# Substitutions in a nanobody against a polyketide cyclase

The target is a polyketide cyclase from Eubacteriales.

Target sequence: MESMQKEIAKAFLQGVVTDKVREVYDLYTLPDFKHHNGFFSGDRESLLQGMIQSNEMFPNKKLTIKLAVAESPYVTVFSHVQITEGKEAAVVHIYRFKGEKIAEMWDISQEVSKDSPNKNGVF

Starting nanobody, numbered sequentially along the chain: DVQLVESGGGLVQPGGSLRLSCAASGRIFRLDEMGWFRQAPGKEREFIGAINLSDGRTYYALSEYGRFTISRDNSKNTLYLQMNSLRPEDTAVYYCAAFRIHVSSPGVPGVYWGQGTLVTVSS

All structures and outcomes here come from computation, and none has been measured experimentally.

## Trial 1: Gly107Ala

Gly107, in the binder's CDR3, only grazes target Phe40, Gly50, Met51 and Ser54. With alanine the modelled interaction gets stronger, and this variant becomes the parent. Ala107 settles against target Phe40, Gly50 and Met51, its methyl group probably filling a small hydrophobic gap.

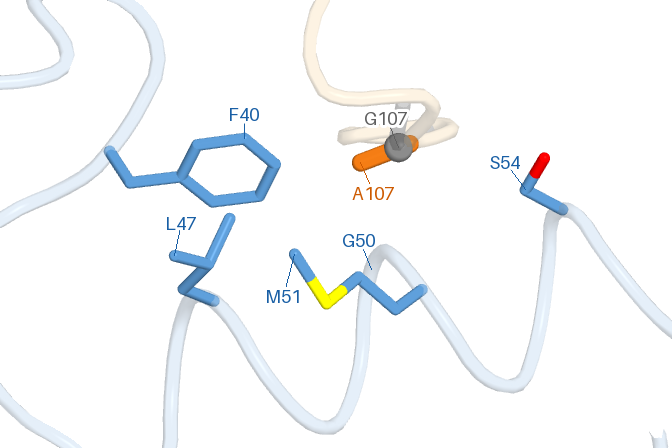
Gly107Ala, with the old residue in gray, the new one in orange, and target Phe40, Gly50, Met51 and their neighbours in blue. Dashes in these pictures mark polar contacts in a single prediction; the discussion ignores those that don't recur across predictions.

## Trial 2: Ile101Leu

Ile101 of CDR3 rests on target Phe58 and Ile83. The leucine variant is a better predicted binder and is carried forward. Leu101 lies against target Lys87 instead, an exchange of partners that does not by itself explain the gain.

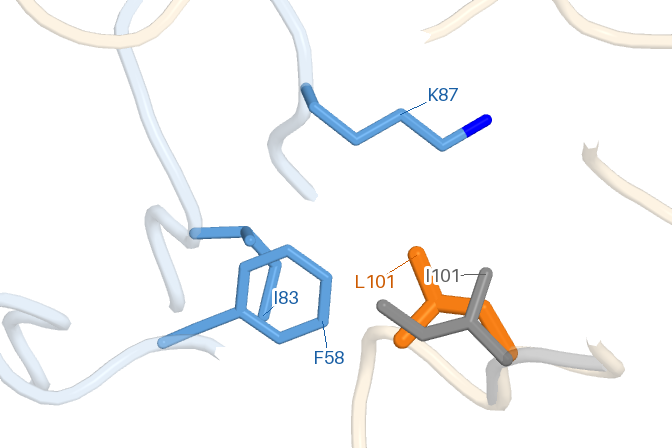
Ile101Leu beside target Phe58, Ile83 and Lys87.

## Trial 3: Tyr59Arg/Val111Leu

Tyr59 in CDR2 leans on target Thr84 and Lys87, while Val111 in CDR3 meets target Gln53 and Met57. The modelled interaction becomes far weaker, so the parent stays. The variant cannot be placed reliably on the target. Arginine might be repelled by target Lys87, or leucine might crowd the target helix, but the two effects cannot be separated.

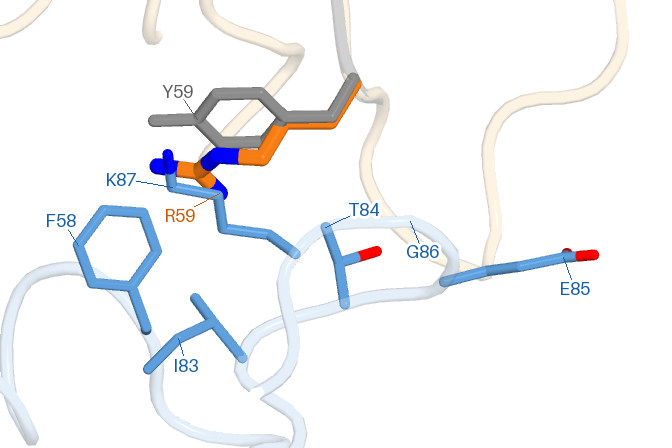
Tyr59Arg, overlaid on the parent's pose, with target Phe58 and Ile83 through Lys87.

## Trial 4: His102Asn/Val108Tyr

In CDR3, His102 hydrogen-bonds to target Asn37 and touches Phe39. Val108 lies along target Gln53, Ser54 and Met57, sharing a backbone hydrogen bond with Gly50. This pair gives a much poorer predicted binder and is dropped.

Asn102 keeps the histidine's contacts, whereas Tyr108 loses the backbone bond and now meets target Ser54, Phe58 and Ile83. Binder Phe37 and Phe99 both lose target Phe58. Intrusion by the tyrosine ring is the likelier cause, though it is not tested alone.

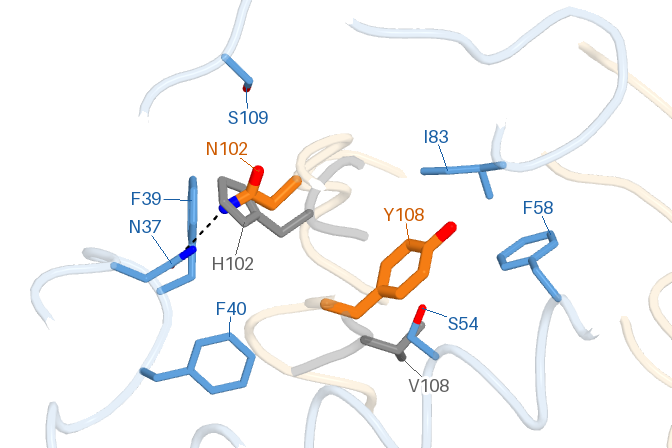
His102Asn/Val108Tyr with target Asn37, Phe39, Ser54, Phe58 and Ile83.

## Trial 5: Ser104Ala/Pro109Thr

Ser104 of CDR3 touches target Val91 and hydrogen-bonds to target Ser109; binder Pro109 sits against target Phe39 and Phe40. Together the substitutions strengthen the modelled interaction, and both are kept.

Ala104 retains the Val91 contact, Thr109 retains Phe40, and binder Leu101 and Val103 now reach target Ile83. The loop may be seating more snugly, offsetting the lost hydrogen bond, but neither substitution can be credited individually.

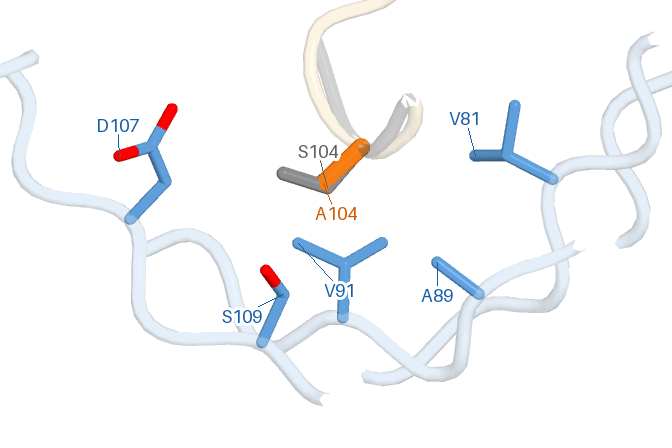
Ser104Ala near target Val91, Asp107 and Ser109.

## Trial 6: Arg100Leu

Arg100 in CDR3 lies against target Phe39. Leucine leaves predicted binding about the same and is not adopted. It finds no stable partner on the target, suggesting that the arginine's contact contributes little.

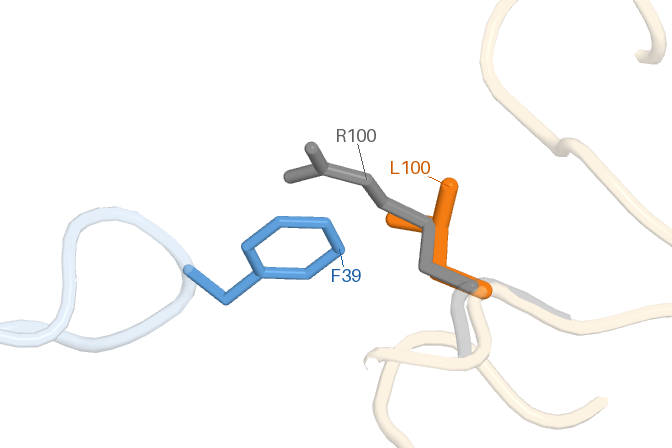
Arg100Leu next to target Phe39.

## Trial 7: Ala104Val

The parent's Ala104 touches target Val91. Valine makes a poorer predicted binder, so alanine stays. Val104 meets target Asp107, Ile108 and Ser109, and its backbone hydrogen-bonds to His93, but the links from binder Arg100 to target Phe39 and binder His102 to target Asn37 disappear. A side chain branched so near the backbone may nudge the loop out of position.

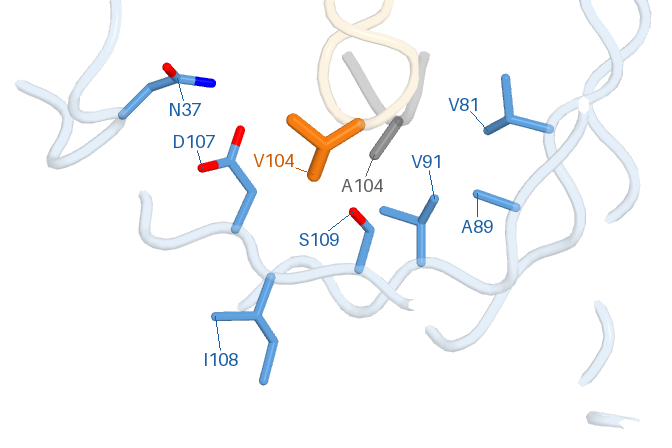
Ala104Val among target Val91, Asp107, Ile108 and Ser109.

## Trial 8: Pro106Trp

Pro106, midway along CDR3, occupies a pocket formed by target Val17, Lys61, Val81 and Ile83. The modelled interaction weakens sharply, and the substitution is discarded.

Tryptophan reaches further, to target Leu13, Val16, Met51, Leu63 and His93, yet binder Phe37, Arg100 and Val103 lose target Phe58, Phe39 and Ile83, respectively. The rigid indole probably fits only at the expense of the surrounding interface.

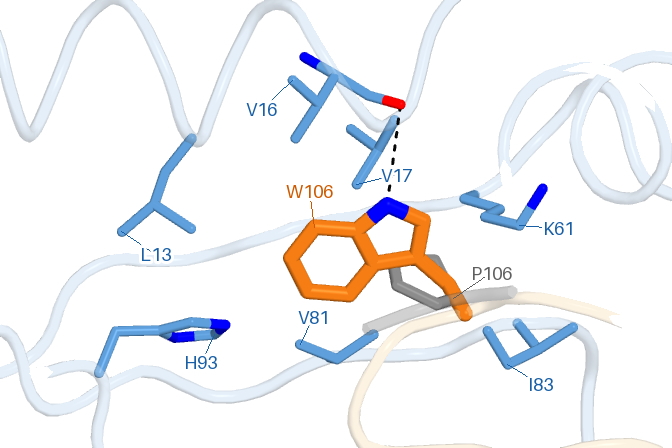
Pro106Trp with target Leu13, Val16, Val17, Lys61, Val81 and His93.

## Trial 9: Phe99Lys/Val103Ala

Within CDR3, Phe99 covers target Met57 and Phe58, and Val103 nestles among target Ile83, Lys87, Glu88 and Ala89. The result is a far poorer predicted binder, and the parent stands. No dependable binding geometry emerges. Putting a charge on a hydrophobic patch and trimming a well-surrounded valine could each be costly.

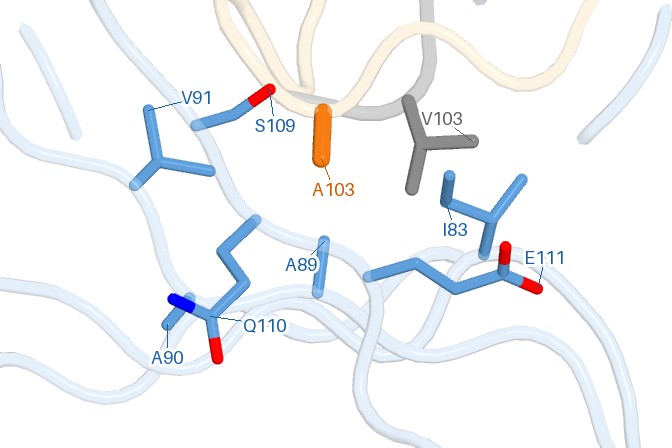
Val103Ala near target Ile83, Ala89, Val91 and Glu111.

## Trial 10: His102Phe/Ala107Tyr

Binder His102 engages target Asn37 and Phe39, while Ala107 fits against target Phe40, Gly50 and Met51. With both aromatic replacements the modelled interaction is much weaker, and neither is kept.

Phe102 touches target Asn37, Phe39 and Phe40, but its ring cannot make the hydrogen bond. Tyr107 adds target Leu47, and binder Ser105 switches its hydrogen bond from target Asn37 to Asp107. Tyrosine may overfill a space suited to alanine, although the lost polar group at binder position 102 could also matter.

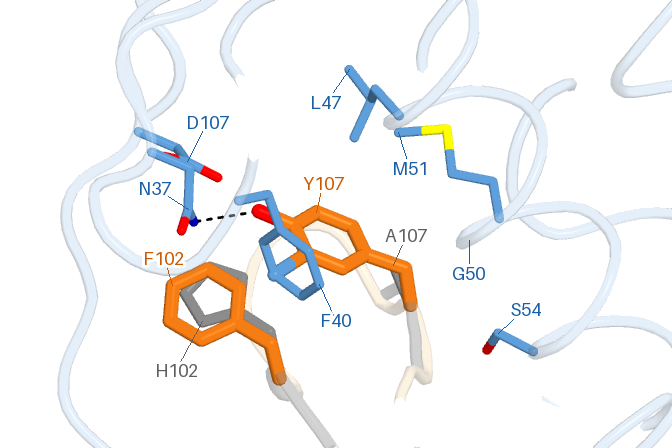
His102Phe/Ala107Tyr with target Asn37, Phe40, Leu47, Gly50 and Met51.

## Trial 11: His102Ser/Pro106Met

Binder His102 again starts at target Asn37 and Phe39, with Pro106 among target Val17, Lys61, Val81 and Ile83. This variant is a better predicted binder and becomes the parent.

Ser102 preserves the histidine's contacts. Met106 keeps the proline's partners, extends to target Leu13 and Leu63, and makes a backbone hydrogen bond to target Ser54. Elsewhere, binder Val103 gains target Val81, while binder Tyr60 and Ser105 lose hydrogen bonds. Flexible methionine plausibly fills the pocket with less disruption than tryptophan, though serine may share the credit.

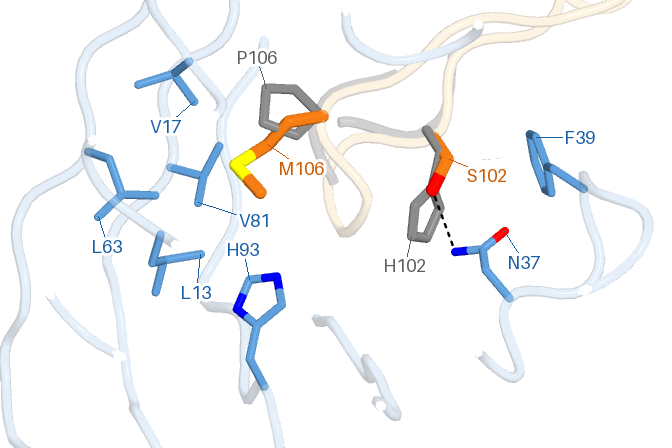
His102Ser/Pro106Met with target Leu13, Val17, Asn37, Phe39, Leu63 and Val81.

## Trial 12: Ala104Gln

Binder Ala104 now touches target Asp107, and its backbone hydrogen-bonds to target His93. Glutamine makes no appreciable difference to the modelled interaction, so alanine remains.

Gln104 hydrogen-bonds to target Asp107 and Ser109, but the bonds from binder Ser102 to target Asn37 and binder Met106 to target Ser54 are lost. Gains and losses may cancel. Since the longer glutamine is tolerated, valine's problem was perhaps its branching, although the parents differ.

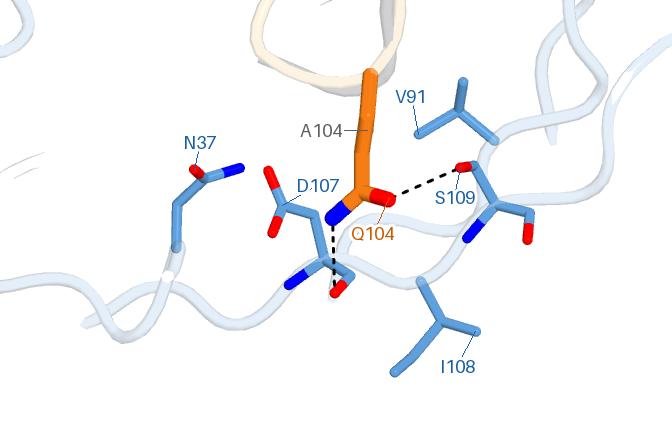
Ala104Gln beside target Asp107, Ile108 and Ser109.

## Trial 13: Ser105Asn

Ser105 in CDR3 makes only glancing contact with target Asn37, Phe40, Leu47, Met51 and Asp107. Predicted binding holds roughly level, and the parent is retained. Asn105 reaches target Leu47 and hydrogen-bonds to Asp107, while binder Ser102 loses its bond to target Asn37 and binder Met106 loses target Ile83. This looks like another even trade.

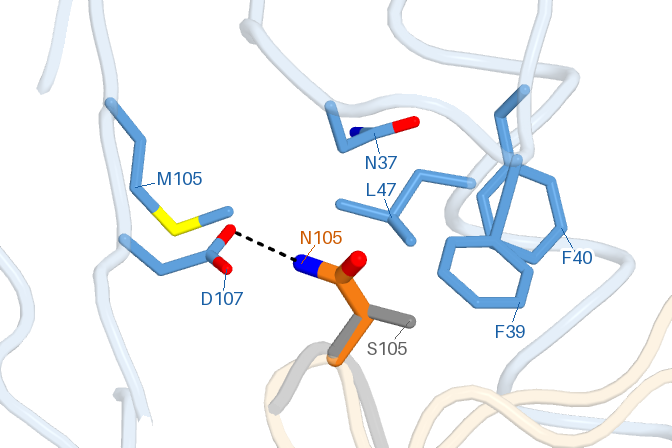
Ser105Asn with target Asn37, Phe40, Leu47 and Asp107.

## Trial 14: Glu33Asp/Val103Ile

Glu33 in CDR1 forms a salt bridge with target Lys87, and binder Val103 contacts target Val81, Ile83, Lys87, Glu88 and Ala89. The modelled interaction is essentially unchanged, and neither substitution is taken up. Asp33 keeps the salt bridge, and Ile103 adds target Glu111 to the valine's partners. Both apparently preserve the chemistry that matters.

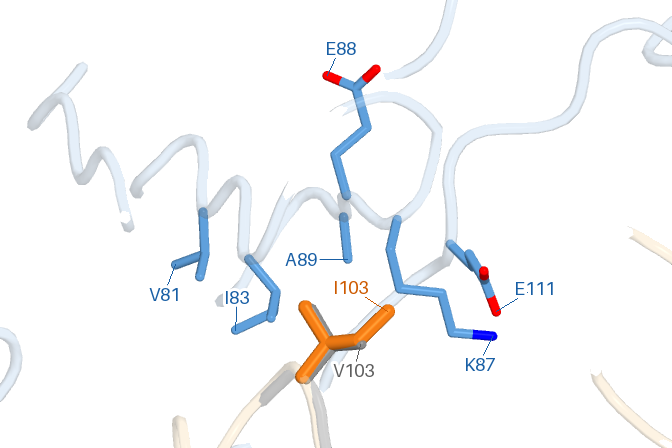
Val103Ile among target Val81, Ile83, Lys87, Glu88, Ala89 and Glu111.

## Trial 15: Ser105Arg/Ala107Thr

Binder Ser105 sits loosely near target Asn37 and Asp107, and binder Ala107 rests on target Phe40, Gly50 and Met51. As a predicted binder the variant is on a par with the parent, which stays.

Arg105 forms a salt bridge with target Asp107 and a hydrogen bond to His35. Thr107 loses target Phe40, however, and binder Ser102 loses its links to target Asn37 and Phe39. These losses, and the cost of stripping water from charged groups, may offset the new bonds.

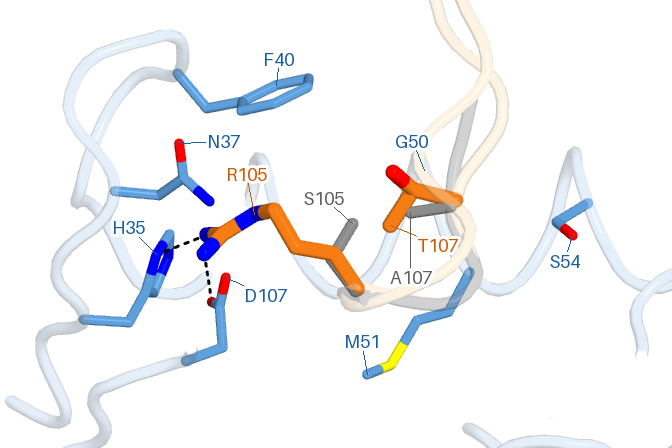
Ser105Arg/Ala107Thr with target His35, Asn37, Phe40, Gly50, Met51 and Asp107.

## The final design and what the target wants

The best design comes from trial 11. It carries Ile101Leu/His102Ser/Ser104Ala/Pro106Met/Gly107Ala/Pro109Thr, all in CDR3, and is a far better predicted binder than the starting nanobody, with a confidently modelled interface.

Final sequence: DVQLVESGGGLVQPGGSLRLSCAASGRIFRLDEMGWFRQAPGKEREFIGAINLSDGRTYYALSEYGRFTISRDNSKNTLYLQMNSLRPEDTAVYYCAAFRLSVASMAVTGVYWGQGTLVTVSS

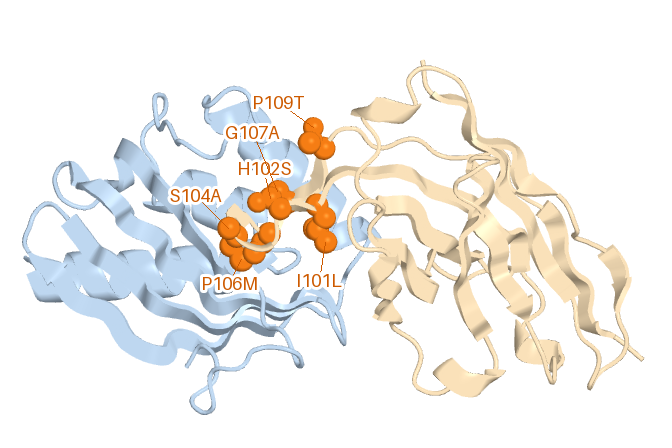
The final complex, with the target in pale blue, the binder in pale orange and the substituted side chains as orange spheres.

The predictions favor a largely hydrophobic CDR3 whose side chains match the available space. Binder position 106 suits a flexible methionine reaching target Leu13 and Leu63, and position 107 suits a small alanine against target Phe40, Gly50 and Met51. Binder Leu101 and a valine or isoleucine at 103 cover target Ile83 and Lys87, while binder Val108 holds a backbone hydrogen bond to target Gly50. Small residues suffice at binder positions 102, 104 and 109, with a polar group at 102 facing target Asn37.

Around this core, the favored models keep binder Phe37, Phe47, Phe99, Val111 and Trp113 over the patch formed by target Met57 and Phe58. They also place binder Tyr59 and an acidic residue at position 33 beside target Lys87.

The predictions argue against tryptophan at binder position 106 and valine at 104. Tyrosine at 107 or 108 and a positive charge at 59 or 99 are also suspect, though each appears only in a double substitution. Extra polar bonds from binder positions 104 and 105 bring no net predicted gain, so the models favor filling hydrophobic space in ways that leave the rest of the loop seated.